# Side-chain requirements of a minibinder against a bacterial zinc ribbon protein

A helical methionine, surrounded by nonpolar side chains from the binder, marked the middle of the site on the target, a bacterial zinc ribbon domain-containing protein. Binding was never measured; all structures and outcomes described here were computed.

Target sequence: MMKTCAYCSEILDDSVMECPKCGRSMFIQTRTKAPSAGVSLKEDMALPKRTLSDLHLDILELLSEQRDFVNASQFIMSLPLENESQAQTAVMAIEEMVGAGLIEVKGRSKIRISPKGKETYDREKDLVGPE

Starting binder, 77 residues: PSREEIYRILRPHLEEIKRGIREEGESLIVAMAEFGAIVMFEIRKHPEYREEFYEIMEELEEELLEFYDEVERERRQ

Computed backbone of the complex, before any changes:
């Protein structure tokens, strides 16, 4: 079974954990659980608790590593998604964050983390998720 | 040989996405991301044709953008 590196598009065996070409991990750490839809993304939460799921934070982190706008389809292709369910969950997360202003859209199909998205990521990455 | 075959593989998926835009109000970002996921899974089946898949994907994405613009114009009337 083969997979594609999310970062450099190298074709790899499914058992490979690190891409030998670019050195990046082949797995986004989402396999512990698929997060349920975020508790709320539409409002400023005044509480110290985290409002973004692990998936939302992972997407924002990956987008923050891009220097410029990227095509949404190519961004999805770069993720180490194992199946359609994970892909749909990631697509939904992107749409939610675009609606919340955490992800900017240019030319209808290109995306980038927004300044609000960077601020939100930095604030929430160290918080404990809801339990 | 791969170019025409890739087109035949991807065309039905694109038409389903177009239907989602027109009939279900699916957003362009969702449509584009869904198409990217489909292409990614198809590349995994035929990794030796990765470059050809990217080329045809670009062509079909342009078609999808034009289709979206047409649907948007129809709705704003």
């Amino acid at each position: 079974m083969m997979k594609t590196c999310a970062y450099c598009s190298e074709i790899l065996d499914d058992s490979v954990m690190e891409c030998p070409k670019c050195g990046r991990s082949m797995f986004i750490q989402t396999r512990t659980k698929a997060p349920s839809a975020g508790v709320s993304l539409k409002e400023d939460m005044a509480l110290p608790k985290r409002t973004l799921s692990d998936l939302h934070l992972d997407i924002l982190e990956l987008l923050s590593e891009q220097r410029d706008f990227v095509n949404a389809s190519q961004f999805i292709m770069s993720l180490p998604l194992e199946n359609e369910s994970q892909a749909q969950t990631a697509v939904m997360a992107i749409e939610e964050m675009v609606g919340a202003g955490l992800i900017e859209v240019k030319g209808r199909s290109k995306i980038r983390i927004s300044p609000k998205g960077k601020e939100t990521y930095d604030r929430e990455k160290d918080l404990v998720g809801p339990e | 040989p791969s170019r025409e075959e890739i087109y035949r593989i991807l065309r039905p998926h694109l038409e389903e996405i177009k239907r989602g835009i027109r009939e279900e109000g699916e957003s362009l970002i969702v449509a584009m991301a869904e198409f990217g996921a489909i292409v990614m899974f198809e590349i995994r089946k035929h990794p030796e044709y990765r470059e050809e898949f990217y080329e045809i994907m670009e062509e079909l994405e342009e078609e999808l953008l034009e289709f979206y613009d047409e649907v948007e114009r129809e709705r704003r009337q």

This methionine, target Met77, lay between a loop around Asn83 and a region bounded by Glu95 and Arg108. The binder covered the site with its second and third helices. Each mutant was made from, and compared with, the best design so far, termed the incumbent.

## The Leu81 to Glu84 edge of the target

V39T with R44D probably impaired binding, according to the prediction. In binder helix 2, Thr39 kept valine's contact with target Met77, but Asp44 lost arginine's hydrogen bond to the target Leu81 backbone, plausibly because aspartate is short and cannot act as a donor.

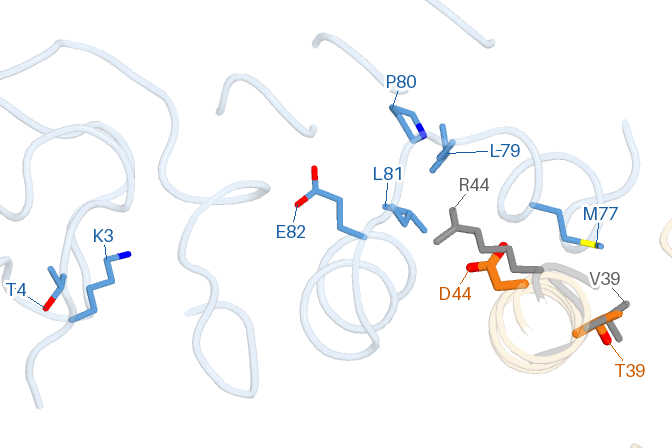
R44D and V39T near target Met77 and Leu81, with old side chains gray, new ones orange and target residues blue. The close-ups each come from a single predicted structure, whose polar contacts are dashed; the discussion ignores those that don't recur across predictions.

When F41M and E61L were introduced, the predicted verdict was impairment. Binder Phe41 had rested against target Glu82, Asn83, Glu84 and Ala87, whereas methionine met only Asn83. On helix 3, nonpolar Leu61 gave up glutamate's hydrogen bond to target Ser73. Either loss could have been responsible.

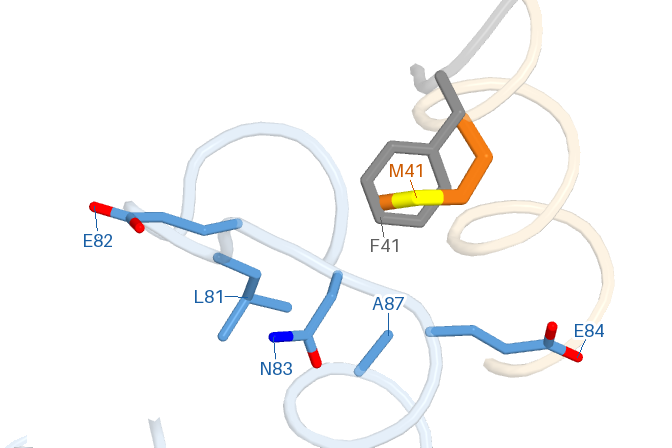
F41M beside target Glu82, Asn83, Glu84 and Ala87.

The V30K, F41Y mutant underperformed the incumbent in modelled binding. Binder Lys30 lay against target Glu95, as valine had, without forming a salt bridge. Tyr41 gained hydrogen bonds to the backbone of target Asn83 and Glu84 but left Ala87, perhaps a poor exchange for nonpolar contact.

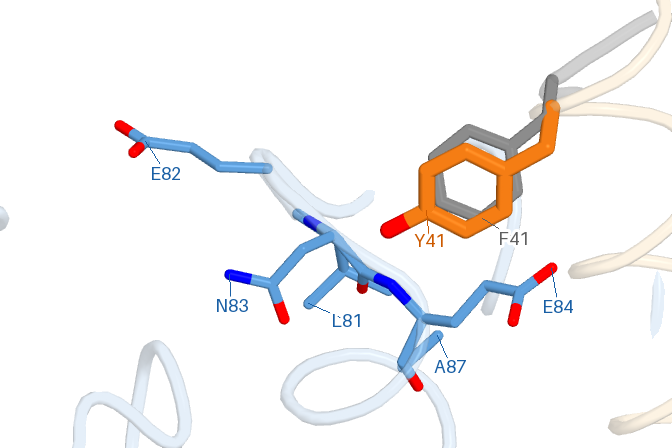
F41Y beside target Asn83, Glu84 and Ala87.

Adding A37S and F41L was expected to weaken binding. Binder Ser37, like alanine, only grazed target Ile76 and Ala87. Leu41 held target Asn83 and Glu84 but lost Glu82 and Ala87, suggesting that a branched chain covered this edge less well than a flat ring.

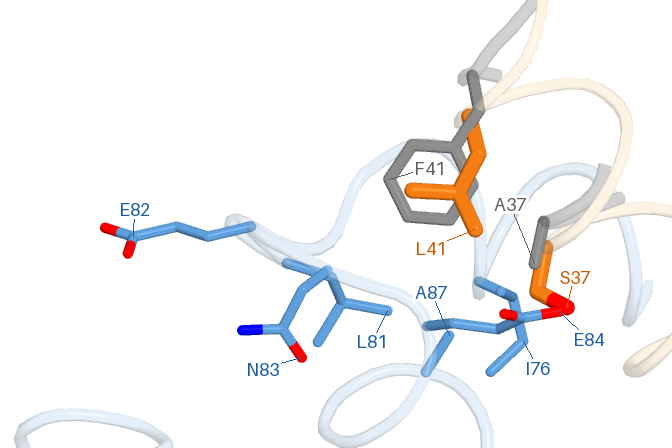
F41L and A37S near target Ile76, Asn83, Glu84 and Ala87.

## The periphery and the target's helices

E48Y with R50L probably made no difference to predicted binding, and the pair was not kept. Neither binder position, 48 in a loop or 50 in helix 3, touched the target consistently before or after.

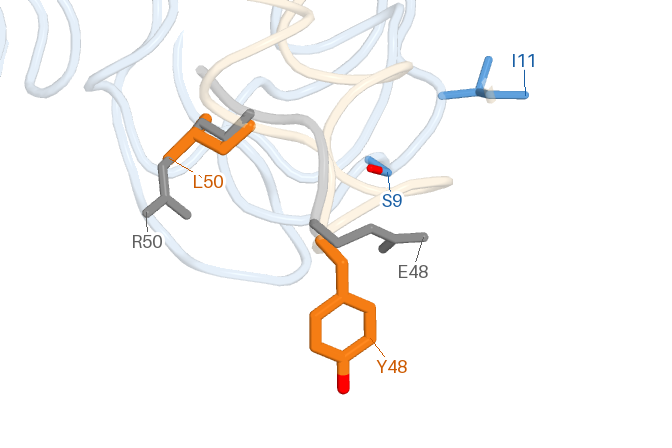
R50L and E48Y, with target Ser9 and Ile11.

With G36L and R50V, the computed verdict was severe impairment, and the binder could not be placed reliably. Its Gly36 had skimmed target Ser73, Ile76 and Met77, while Arg50 had no lasting contact. Leucine may have obstructed a close approach of the helices that glycine allowed.

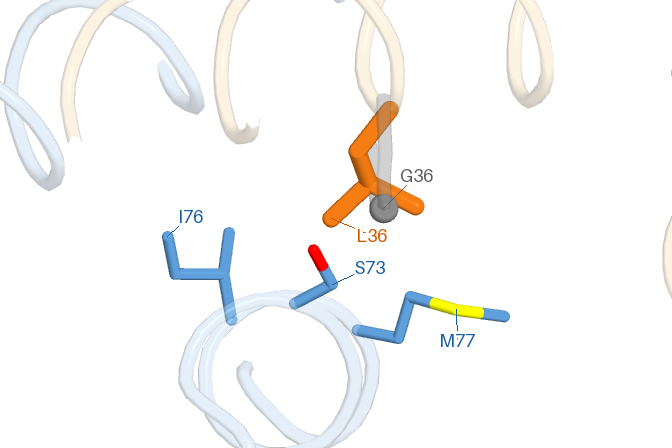
G36L facing target Ser73, Ile76 and Met77.

The V30A, R76N mutant outperformed the incumbent in predicted binding and replaced it. Binder Val30 had pressed on target Glu95; alanine merely brushed Glu95 and Val91, and binder Ala37 now met target Ile76. The smaller side chain may have let helix 2 settle, although Asn76, outside the interface like the binder arginine it replaced, was not tested separately.

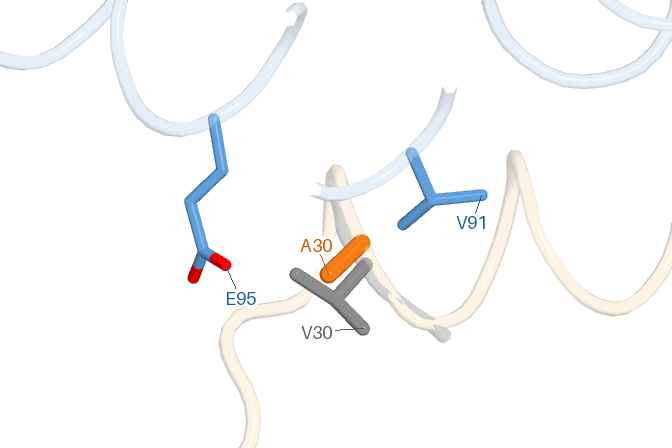
V30A beside target Val91 and Glu95.

Adding A33W and G36M was predicted to weaken binding. Binder Trp33 extended alanine's contact with target Val91 to Glu84 and Gln88, and Met36 pressed against target Ser73, Ile76 and Met77. However, the binder shifted: its Ser27 lost a hydrogen bond to target Glu95, and its Ile29 left target Val105 and Ser109. The extra bulk apparently displaced the helix.

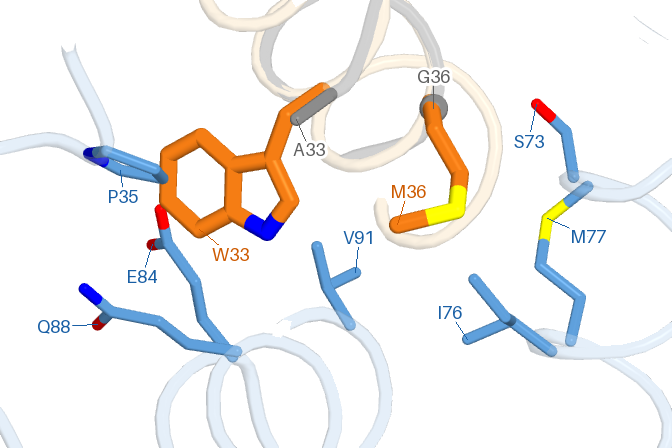
A33W and G36M near target Met77, Gln88 and Val91, with the old binder laid onto the new pose.

E34M with Y68F probably improved binding, by the computation, and both were carried forward. Binder Glu34 had contacted target Val91; methionine reached Glu84, Ala87 and Gln88, and plausibly suited this partly acidic helix by being uncharged. Binder Tyr68 had by then no stable contact, and phenylalanine lightly touched target Arg108. The changes' separate contributions remained unresolved.

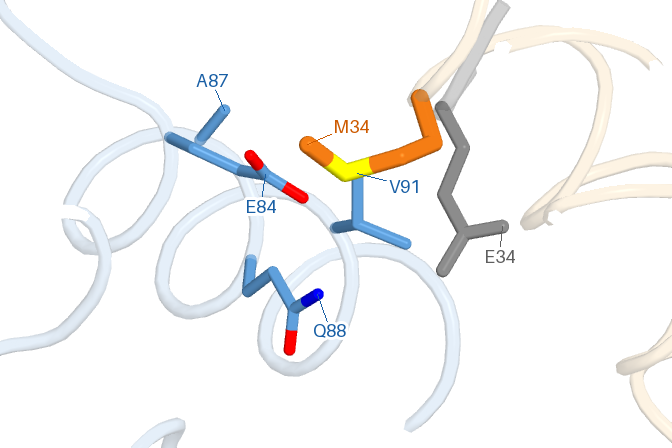
E34M against target Glu84, Ala87, Gln88 and Val91.

When G36P and F41M were introduced, the prediction was severe impairment, with no dependable placement of the binder. Proline, which disrupts helices, replaced the glycine facing target Ser73, Ile76 and Met77, while the ring spanning target Leu81 to Glu84 and Ala87 was removed. Both changes may have contributed.

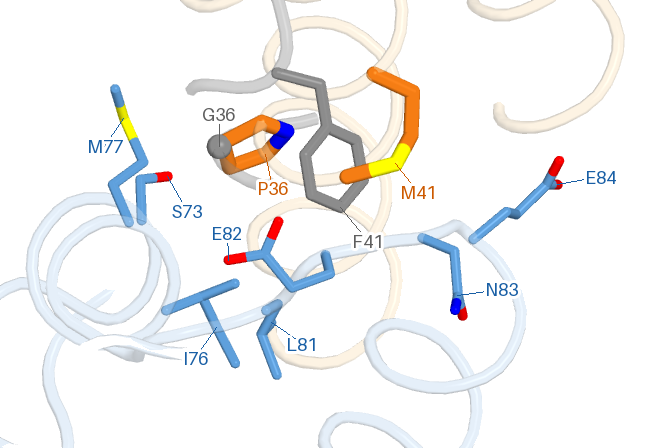
F41M and G36P near target Ser73, Met77 and Asn83.

## The target's Met77 patch and Arg108 loop

The L28M, Y54H mutant surpassed the incumbent in modelled binding and succeeded it. Binder Met28 retained leucine's contact with target Arg108, and His54 retained tyrosine's with target Met77. Elsewhere, binder Met32 gained target Ala72 and Ser73, binder Phe68 settled on Arg108, and binder Phe41 left target Leu81. The benefit may have been indirect, since the changed residues' own contacts did not explain it.

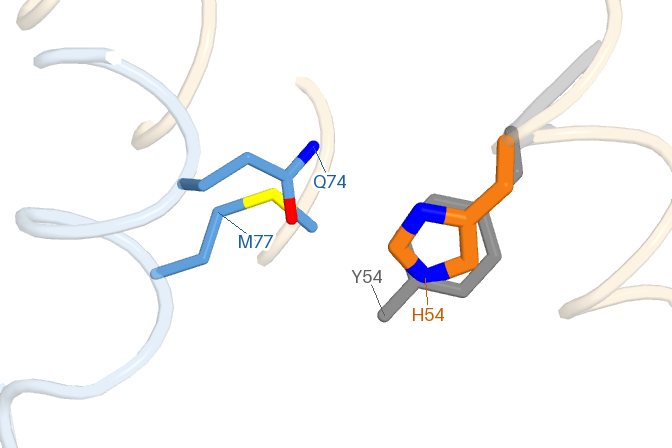
Y54H beside target Gln74 and Met77.

Adding A37S and L65Y was expected to loosen binding. Both binder positions had made only glancing contact. Ser37 now lay against target Ile76, while Tyr65 leaned on the target's Arg108 loop and hydrogen-bonded to Asn71 and Ser109. Binder Met32 lost target Ala72, but the contacts otherwise offered little explanation.

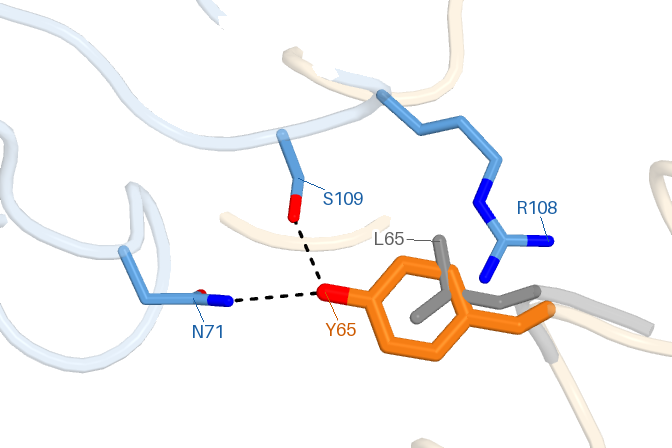
L65Y beside target Asn71, Arg108 and Ser109.

M32N with F41V probably impaired binding greatly, as modelled. Binder Asn32 kept target Ser73 and Ser109 and hydrogen-bonded to the Ser73 backbone, but both it and binder Ile29 lost target Ala72. Val41 reached only target Glu84. Shorter side chains seemingly eroded packing at both ends of the site.

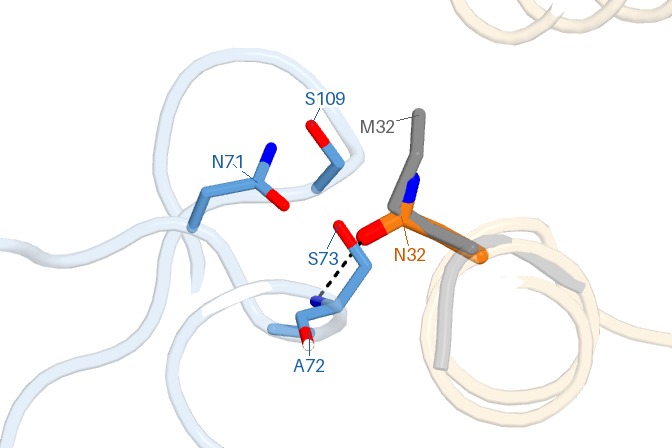
M32N among target Ala72, Ser73 and Ser109.

## The target's Glu95 flank and the opposite edge

With S27T and A30E, the computed verdict was impairment. Thr27, in a binder loop, preserved serine's hydrogen bond to target Glu95 and added packing. Glu30 gained target Val91 but put its negative charge near Glu95, where alanine had been neutral, making repulsion a likely cost. Binder Met32 also lost target Ala72.

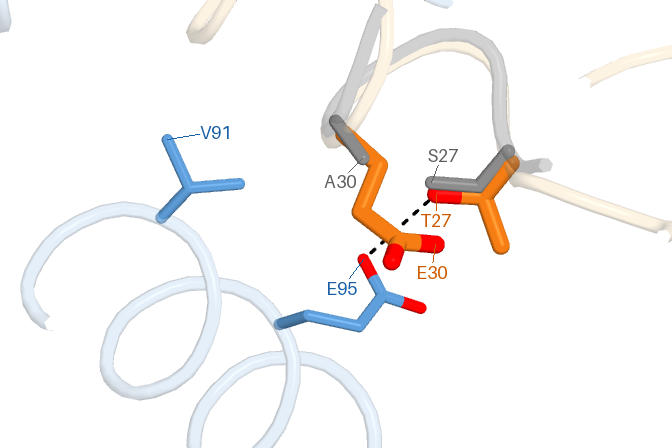
A30E and S27T beside target Val91 and Glu95.

The I29F, D69L mutant fell far below the incumbent in predicted binding. Binder Phe29 left target Ala72 while gaining Ile94, Glu95, Val98 and a backbone hydrogen bond with Arg108. Leu69 still touched target Arg108 but could not keep aspartate's salt bridge, and binder Ser27 lost its bond to Glu95. Wider packing apparently did not repay these losses.

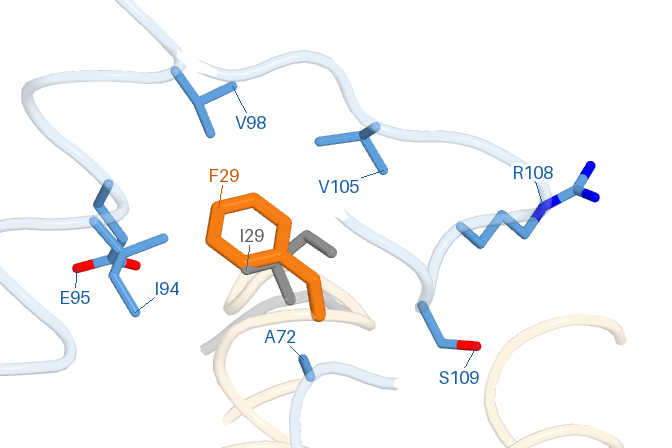
I29F among target Ala72, Ile94, Glu95, Val98 and Val105.

Adding M40W and F41Y was predicted to make binding weaker. Binder Met40 had bridged target Met77 and Leu81; tryptophan abandoned Met77 and took over the surface held by binder Phe41, leaving Tyr41 only target Glu84. The binder shifted, perhaps through crowding, and its Ser27 and Ile29 lost target Glu95 and Ala72, respectively.

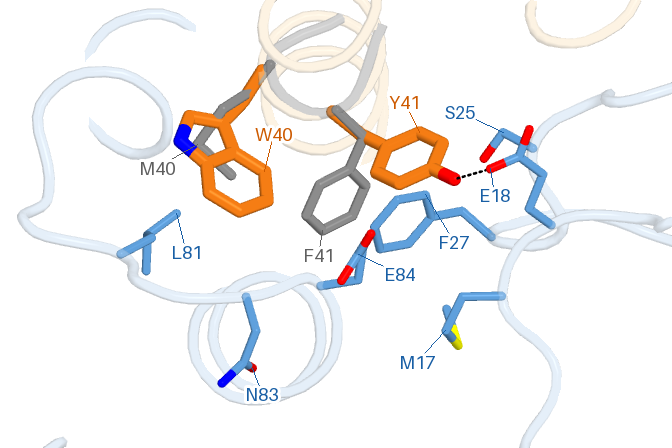
M40W and F41Y near target Leu81, Asn83 and Glu84, with the old binder laid onto the new pose.

When I29R and E61S were introduced, the predicted verdict was severe impairment. Binder Arg29 formed a salt bridge with target Glu95 but lost Ser109 and brought charge among the target's nonpolar Ala72, Val98 and Val105, presumably at a cost. The shorter Ser61 lost the hydrogen bond to target Ser73, and binder Met32 exchanged its packing for a backbone hydrogen bond to that serine.

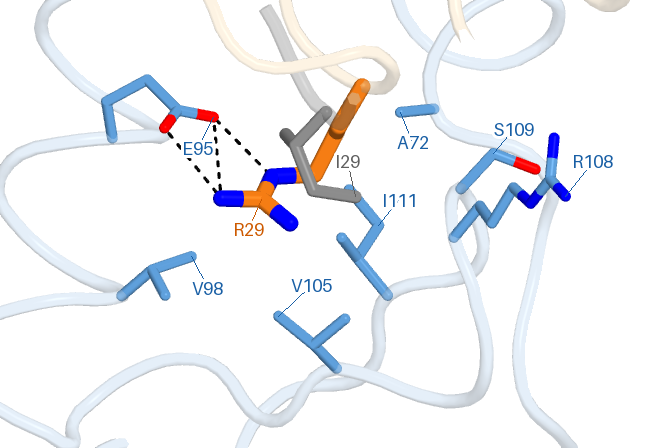
I29R among target Ala72, Glu95, Val98 and Val105.

## The interface as a whole

The best design carried L28M, V30A, E34M, Y54H, Y68F and R76N. Its interface was modelled with confidence, and its predicted binding far exceeded that of the starting binder.

Final sequence: PSREEIYRILRPHLEEIKRGIREEGESMIAAMAMFGAIVMFEIRKHPEYREEFHEIMEELEEELLEFFDEVERERNQ

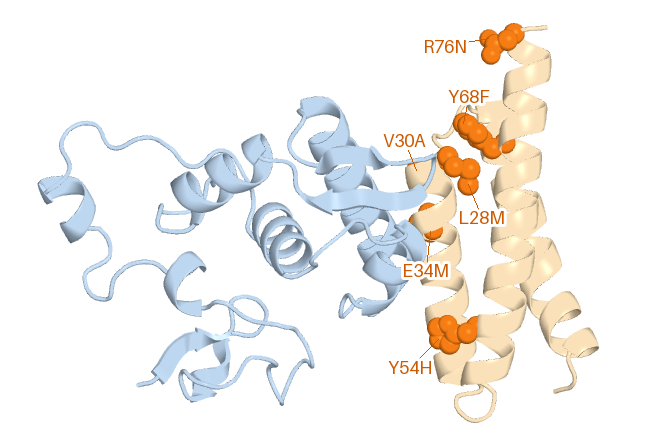
The final complex, with the target pale blue, the binder pale orange and side chains that differ from the start as orange spheres.

The predictions favored a largely nonpolar face on binder helix 2: Ile29 and Met32 at target Ala72 and Ser109, Met34 along the target's Val91 helix, Met40 at target Met77 and Leu81, and a phenylalanine ring at 41 across the target's Asn83 edge. Binder His54 and Met57 also covered Met77, while binder Met28 and Phe68 flanked target Arg108. The favored polar links joined binder Ser27, Arg44, Glu61 and Asp69 to target Glu95, the Leu81 backbone, Ser73 and Arg108, respectively.

The predictions also favored small binder residues where the helices met, with alanine at 30, 33 and 37 and glycine at 36. They disfavored bulk or proline at 36, charge at 29 or 30, large rings at 29, 33 or 40, and every replacement tried for Phe41. Because changes came in pairs, these preferences remained inferences, but new contacts repeatedly failed to compensate when established packing and polar links were lost.